# Designing a nanobody against a prismane/CO dehydrogenase family protein

The surface this nanobody covers is a patch of strands, cysteine-bearing loops and a short stretch of helix, mixing exposed backbone, hydrophobic side chains and acidic residues. It belongs to a bacterial prismane/CO dehydrogenase family protein, possibly shown here as a single domain.

Target sequence: MHEGCSGSFQDGKQIVEKLRMMGFSNQTMPIPLFITCECGKTFEMVTFEDRCENCGMVYGVTPCHAFDPINVMAAGINYK

Starting nanobody: DVQLVESGGGLVQPGGSLRLSCAASGRTVSSYVMGWFRQAPGKAREFVVAITSDGIIIDAVSLEGRFTISRDNAKNTVYLQINSLRPEDTAVYYCASLRPGFAVQALERGYGLYWGQGTLVTVSS

Structure prediction before any mutation:
Amino acid sequence: MHEGCSGSFQDGKQIVEKLRMMGFSNQTMPIPLFITCECGKTFEMVTFEDRCENCGMVYGVTPCHAFDPINVMAAGINYK
Amino acid sequence: DVQLVESGGGLVQPGGSLRLSCAASGRTVSSYVMGWFRQAPGKAREFVVAITSDGIIIDAVSLEGRFTISRDNAKNTVYLQINSLRPEDTAVYYCASLRPGFAVQALERGYGLYWGQGTLVTVSS
């Protein structure tokens, strides 16, 4: 479970790169999450990789951890 | 390393006011989510208020706005202004900062945080 979901480091860059590599980044999550970004903007995260509309912070979450906003991790502002 | 050092606690009378300070090192308070928690005797630590990197304030609804967070970027310091103090505000107050990468929901759950050592506020007549 942990290795298959990339959750062991909780590093947002690693999560996003894995999602992109596996083709999950643009896939819609079964249940969207409401994420409050470090900047303070609350946005609806609907895909496994998504971004804050206010600051451009890119967030990712692995499919097996997508049930809880605490598992969502930032990769960086306009990452890539 | 991130270090957070709280000060300003003490004994105050009900109805009074107090300002707590949190001097930060190892990070710039204007670039990260900073917050305050408290822990009353025999109770779990609870979220009080936070300020995000863009200055958005997130406060605990149950505290009815008596707690105000601010920051002084030149001093790299965060403040907690506590007004209309009540005996139930007696607690150890902790400064906290959200580790990079976590969404703010983690902070409200007390998760993913750097912690200070705390400063005691006692409210008694």

All structures and outcomes are computed predictions, so experiments might show something different. Numbering runs sequentially along each chain, without an antibody scheme.

At the start, the binder's CDR2 loop lies against target Glu38, Cys39 and Gly40, with CDR1 also touching Glu38. CDR3 hydrogen-bonds to the target strand around Thr36 and reaches Asp68, Ile70 and Met73. Each mutant is made from, and compared with, the best design so far, called the working design.

1. Problem: Do F102L, A106L, R109L and Y111R give the target a stronger predicted partner than the starting design? Solution: No, a weaker one. In CDR3, Leu102 trades target Met73 for Thr36 and Ile70, Leu106 rests against Pro69 and Ile70, and the salt bridge to target Asp68 passes from position 109 to Arg111. Binder Val33 and Asp54 lose contacts elsewhere, suggesting that the new arrangement comes at the expense of the other loops.

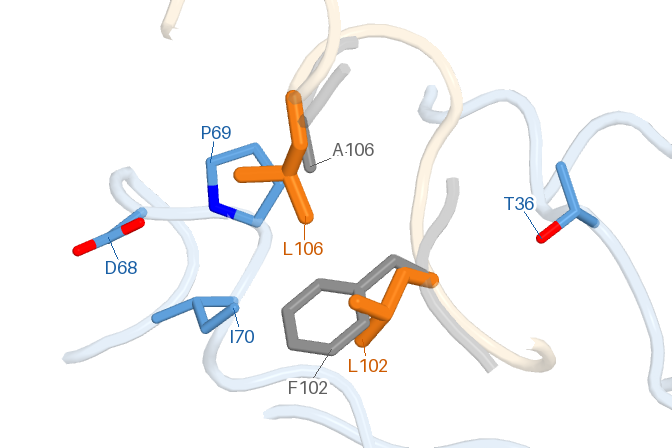
F102L and A106L near target Thr36, Pro69 and Ile70, with the old binder laid onto the new pose, old side chains gray, new ones orange and target residues blue. Here and below, any dashes link polar atoms that lie close in one sampled model; only those that persist from model to model count as bonds in the text.

2. Problem: Does the T52N, P100M, F102E, Y111I mutant retain less predicted affinity than the working design? Solution: Yes, far less. No reliable complex emerges. Binder Thr52 had hydrogen-bonded to the target Cys39 backbone, and binder Phe102 lay against Met73, a hydrophobic neighbour ill suited to glutamate. Either loss could matter, but neither is isolated.

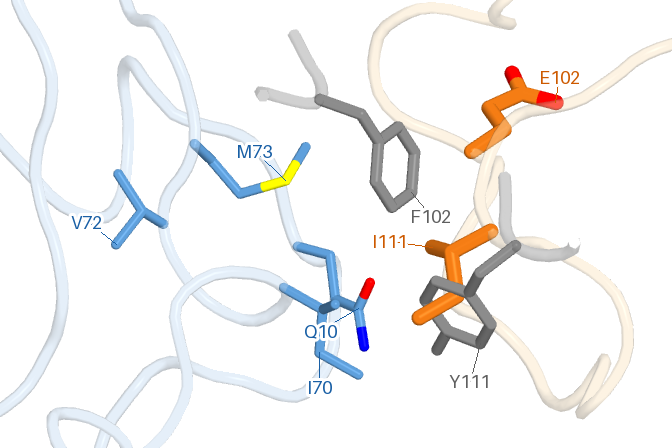
Y111I and F102E laid onto the earlier pose, near target Ile70 and Met73.

3. Problem: Is predicted binding improved by A103T? Solution: It appears so. Ala103 in CDR3 only grazes the target, whereas threonine nestles against its Ile35, Tyr59 and Val72. The small branched side chain probably fills space that alanine leaves empty. A103T joins the working design.

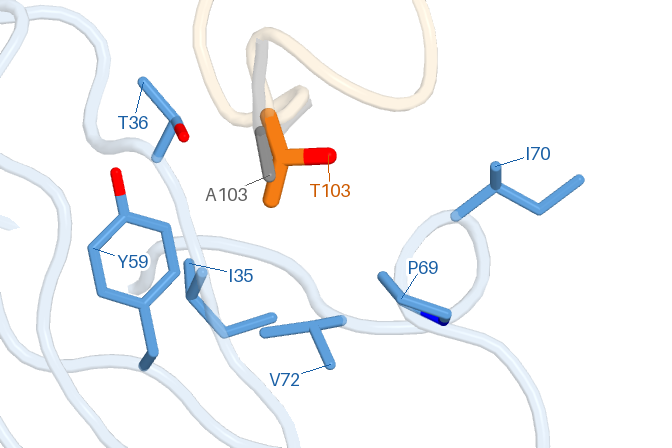
A103T among target Ile35, Tyr59 and Val72.

4. Problem: Would the V33S, G101Y, A106S, R109Y mutant be expected to bind better or worse than the working design? Solution: Far worse. It cannot be placed with confidence. Binder Gly101 had made backbone hydrogen bonds to target Glu38 and Ala74, a close approach that tyrosine may obstruct. Binder Arg109's charge and the nonpolar character of Val33 and Ala106 also go, so the cause remains open.

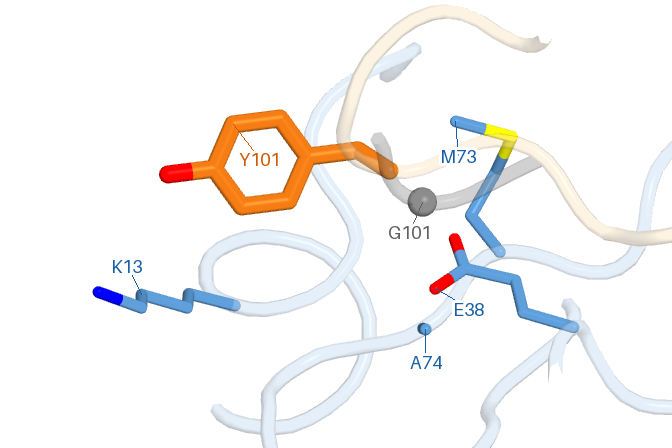
G101Y laid onto the earlier pose, near target Glu38, Met73 and Ala74.

5. Problem: Does T103M compromise modelled recognition of the target? Solution: Yes, severely. The binder no longer finds a convincing position. Methionine is hydrophobic enough for target Ile35, Tyr59 and Val72, but is probably too long for the space threonine occupies.

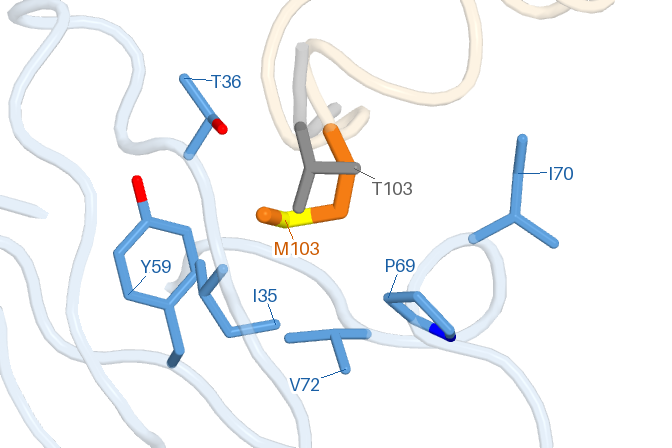
T103M beside target Ile35, Tyr59 and Val72.

6. Problem: Does T52H give the target a stronger predicted partner? Solution: No, a much weaker one. Thr52 in CDR2 sits close to target Gly40 and hydrogen-bonds to the Cys39 backbone. With histidine the docking becomes uncertain, perhaps because a ring cannot fit so near the main chain.

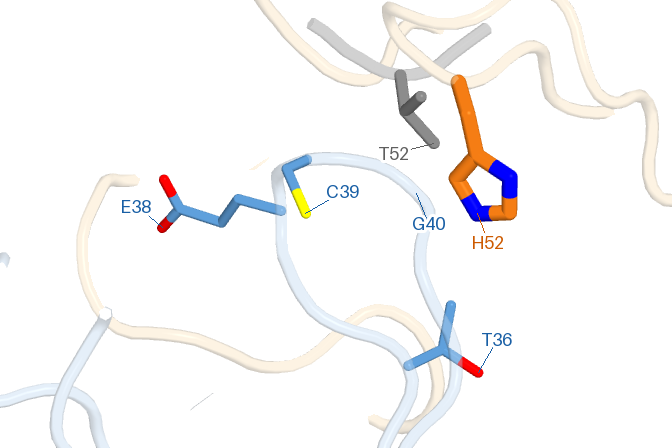
T52H beside target Glu38, Cys39 and Gly40.

7. Problem: Does the Q105N mutant retain less computed affinity than the working design? Solution: No, it holds more. Asn105 in CDR3 keeps glutamine's hydrogen bonds to the backbone of target Phe34 and Thr36, and its contact with Pro69, while shedding other contacts with Ile35 and Thr36. No new contact explains the gain, though a shorter amide may cost less flexibility to fix in place. Q105N is carried forward.

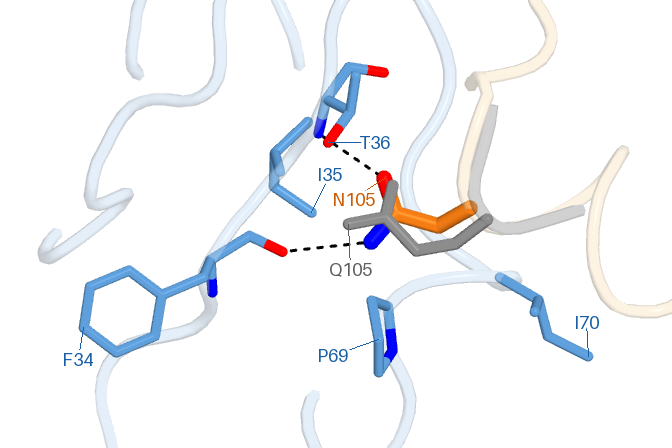
Q105N with target Phe34, Thr36 and Pro69.

8. Problem: Is this binder improved by Y111I? Solution: It appears not; predicted binding is about the same. This CDR3 residue exchanges target Ile70 for Phe9, plausibly one hydrophobic contact for an equivalent one. The working design is unchanged.

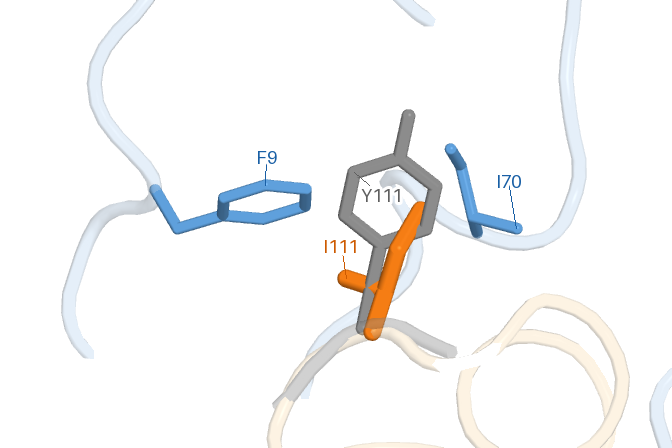
Y111I with target Phe9 and Ile70.

9. Problem: Would the F102Y, T103A, A106L, Y111R mutant be expected to bind better or worse? Solution: Far worse, with no dependable bound structure. The replaced CDR3 residues had covered a largely hydrophobic target patch including Ile35, Ile70 and Met73. T103A undoes an earlier gain, but the starting design docks with alanine there, so the other substitutions probably contribute.

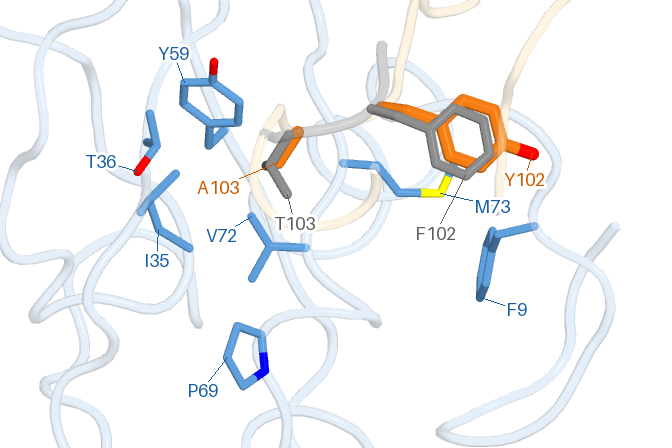
T103A and F102Y near target Phe9, Ile35, Val72 and Met73.

10. Problem: Does V33F compromise predicted recognition? Solution: Yes, greatly. Val33 in CDR1 rests against target Glu38, but phenylalanine hardly meets it, and binder Leu98 takes up contact instead. The ring seems too bulky to sit where valine does.

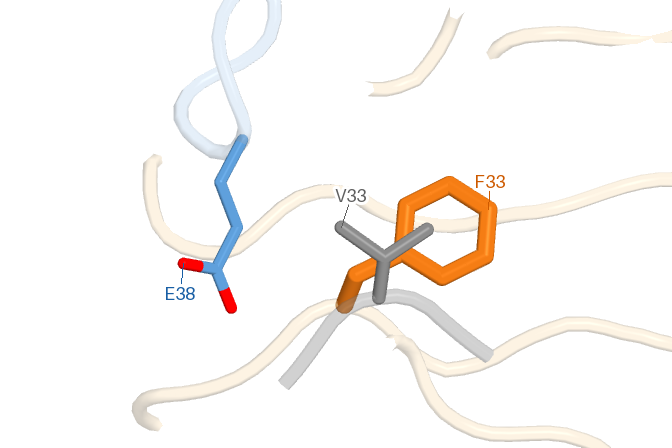
V33F beside target Glu38.

11. Problem: Do T28S, S53L, D54Q and Y111I give the target a stronger predicted partner? Solution: Yes, a stronger one. In CDR2, Leu53 keeps the backbone pairing with target Glu38 and replaces serine's side-chain hydrogen bond with packing. Binder Gln54 still hydrogen-bonds to target Asn54 and adds a backbone bond to Cys39. Binder position 28 still makes no lasting contact, and Ile111 touches target Ile70 as tyrosine did. CDR2 is thus a plausible, unproven source of the gain. All four substitutions enter the working design.

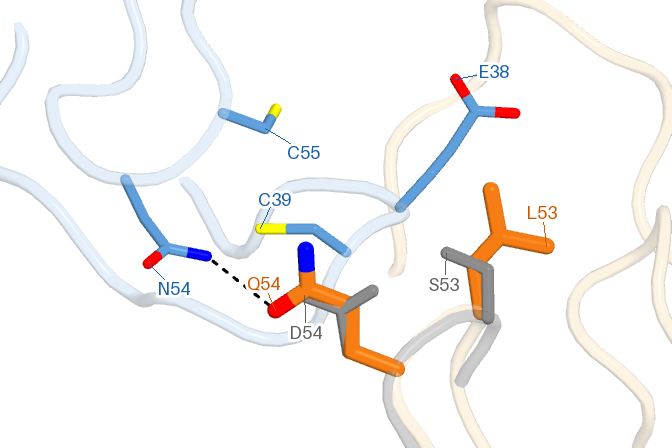
D54Q and S53L with target Glu38, Cys39 and Asn54.

12. Problem: Does the L53E, I56G, A106L, I111A mutant retain less predicted affinity? Solution: Yes, much less. Its placement is unresolved. Binder Glu53 could be repelled by target Glu38, while Gly56 and Ala111 offer less surface to target Gly40 and Ile70. These effects cannot be separated from the added bulk at 106.

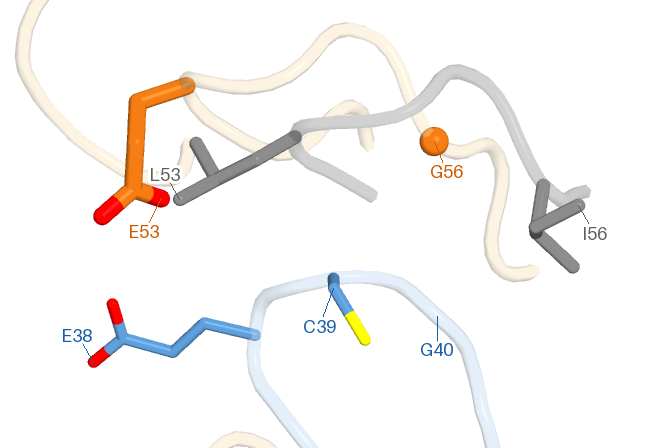
L53E and I56G near target Glu38, Cys39 and Gly40.

13. Problem: Is this binder improved by R109Y? Solution: It appears not; predicted binding worsens. Tyrosine preserves this CDR3 position's contact with target Ile70 but cannot form arginine's salt bridge to Asp68, and binder Ala106 slips off Ile70. The positive charge seems useful here.

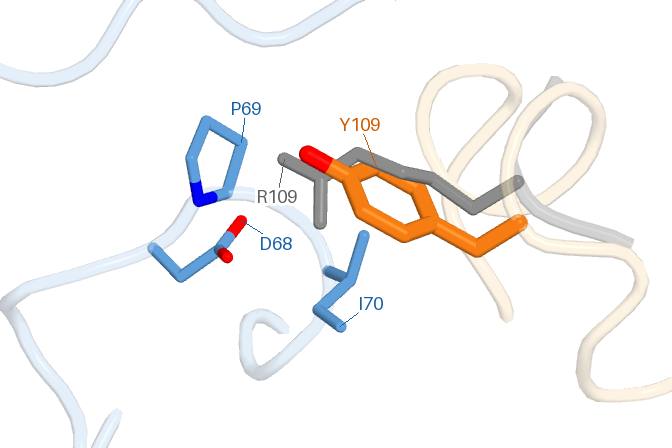
R109Y with target Asp68, Pro69 and Ile70.

14. Problem: Would the L98H mutant be expected to bind better or worse? Solution: Worse than the working design. Leu98 in CDR3 only brushes target Glu38, whereas histidine presses against it and forms a hydrogen bond. These added contacts do not explain the loss, though stripping water from polar groups can cost more than a bond repays.

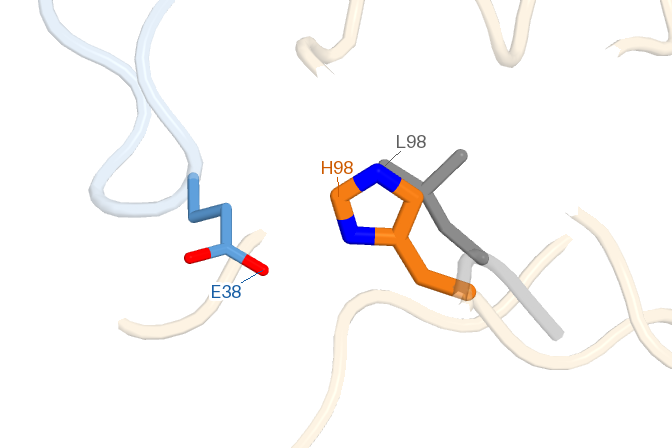
L98H beside target Glu38.

15. Problem: Does I56Y compromise modelled recognition? Solution: No, it is essentially unaffected. Tyr56 in CDR2 stays on target Gly40 and adds packing and a hydrogen bond with Lys41. Binder Asn105, which touches target Ile35 in the current working design, loses that contact, possibly offsetting the gain. Ile56 stays.

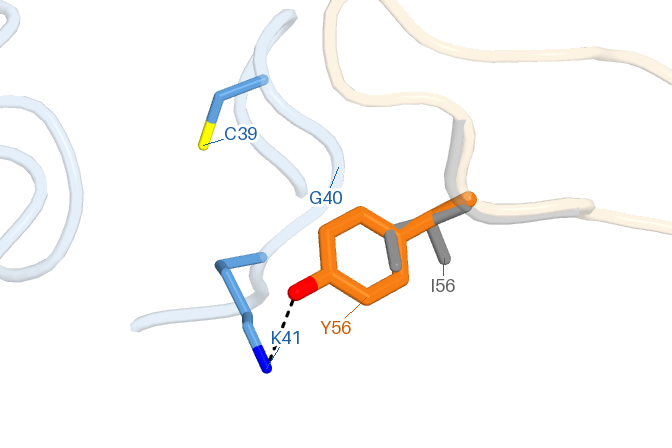
I56Y with target Gly40 and Lys41.

16. Problem: Does T103R give the target a stronger predicted partner? Solution: No, a far weaker one, with no trustworthy model of the complex. Arginine brings length and charge to threonine's snug site against target Ile35, Tyr59 and Val72. Together with the methionine result, this suggests a size limit.

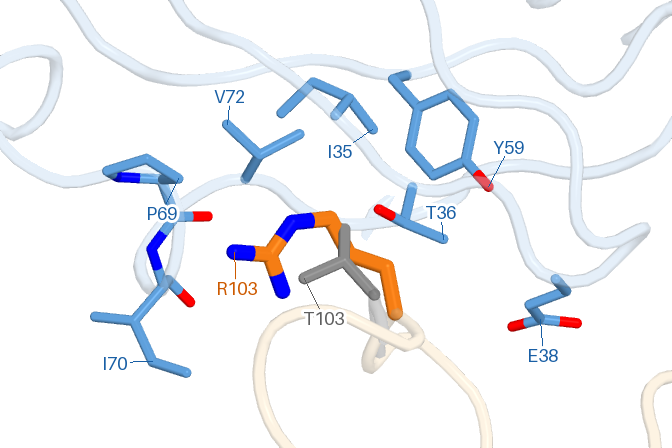
T103R among target Ile35, Tyr59 and Val72.

17. Problem: Does the T52R mutant retain less computed affinity? Solution: Yes, far less. No clear binding mode remains. Like histidine, arginine is probably too large to reproduce threonine's close fit against target Cys39 and Gly40, even with acidic Glu38 nearby.

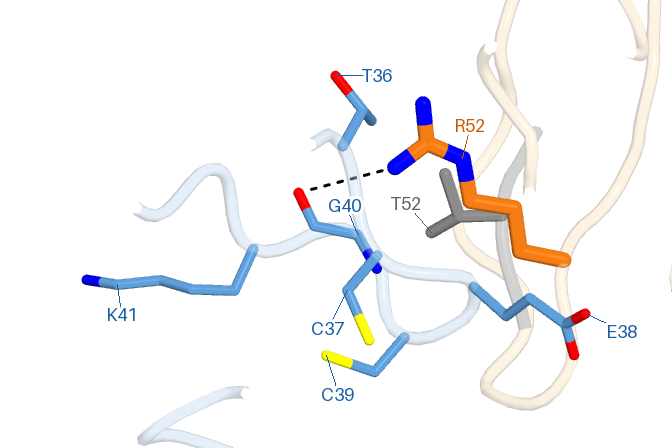
T52R near target Glu38, Cys39 and Gly40.

18. Problem: Is this binder improved by I56S? Solution: It appears not; predicted binding hardly changes. Serine gives up most of isoleucine's contact with target Gly40, which suggests that this contact contributes little. The working design keeps Ile56.

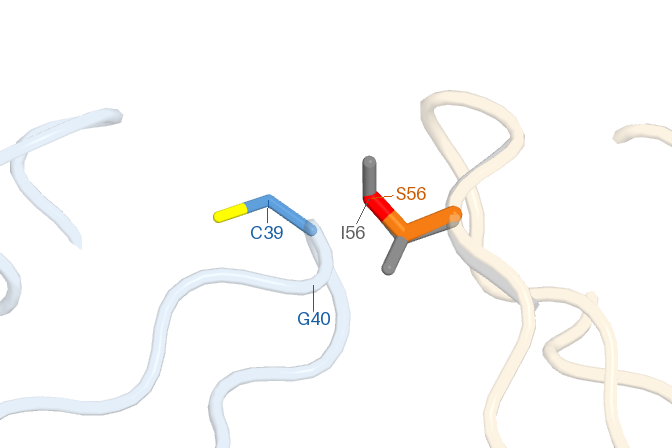
I56S beside target Cys39 and Gly40.

The best design overall is mutant 11, carrying T28S, S53L, D54Q, A103T, Q105N and Y111I. It is predicted to bind far better than the start, with a confidently modelled interface.

Final nanobody: DVQLVESGGGLVQPGGSLRLSCAASGRSVSSYVMGWFRQAPGKAREFVVAITLQGIIIDAVSLEGRFTISRDNAKNTVYLQINSLRPEDTAVYYCASLRPGFTVNALERGIGLYWGQGTLVTVSS

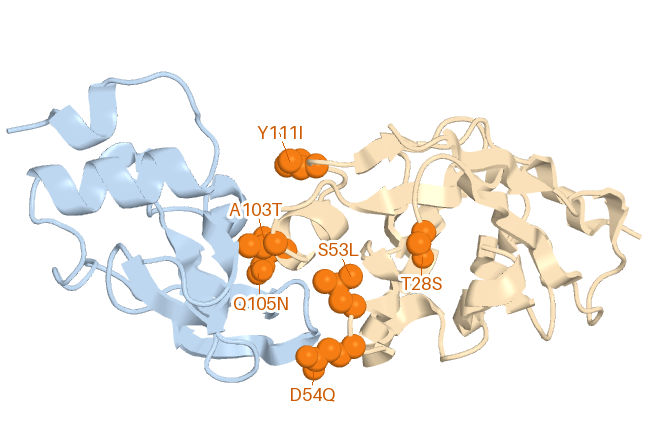
The final complex, with the target pale blue, the binder pale orange and side chains that differ from the start as orange spheres.

The predictions favor a binder that hydrogen-bonds to the target's exposed backbone from Phe34 to Cys39, using binder positions 52 to 54, 104 and 105. In CDR3 they prefer a small branched threonine at 103, a short amide at 105 and arginine at 109 opposite target Asp68. Near target Glu38 and Cys39 they prefer the binder's compact Val33 and Thr52. Binder Leu53, Gln54, Gly101 and Phe102 also support the interface, though they are varied only in combinations, while positions 56 and 111 tolerate some change. The predictions argue against large side chains at 33, 52 and 103, histidine at 98, and giving up the salt bridge at 109.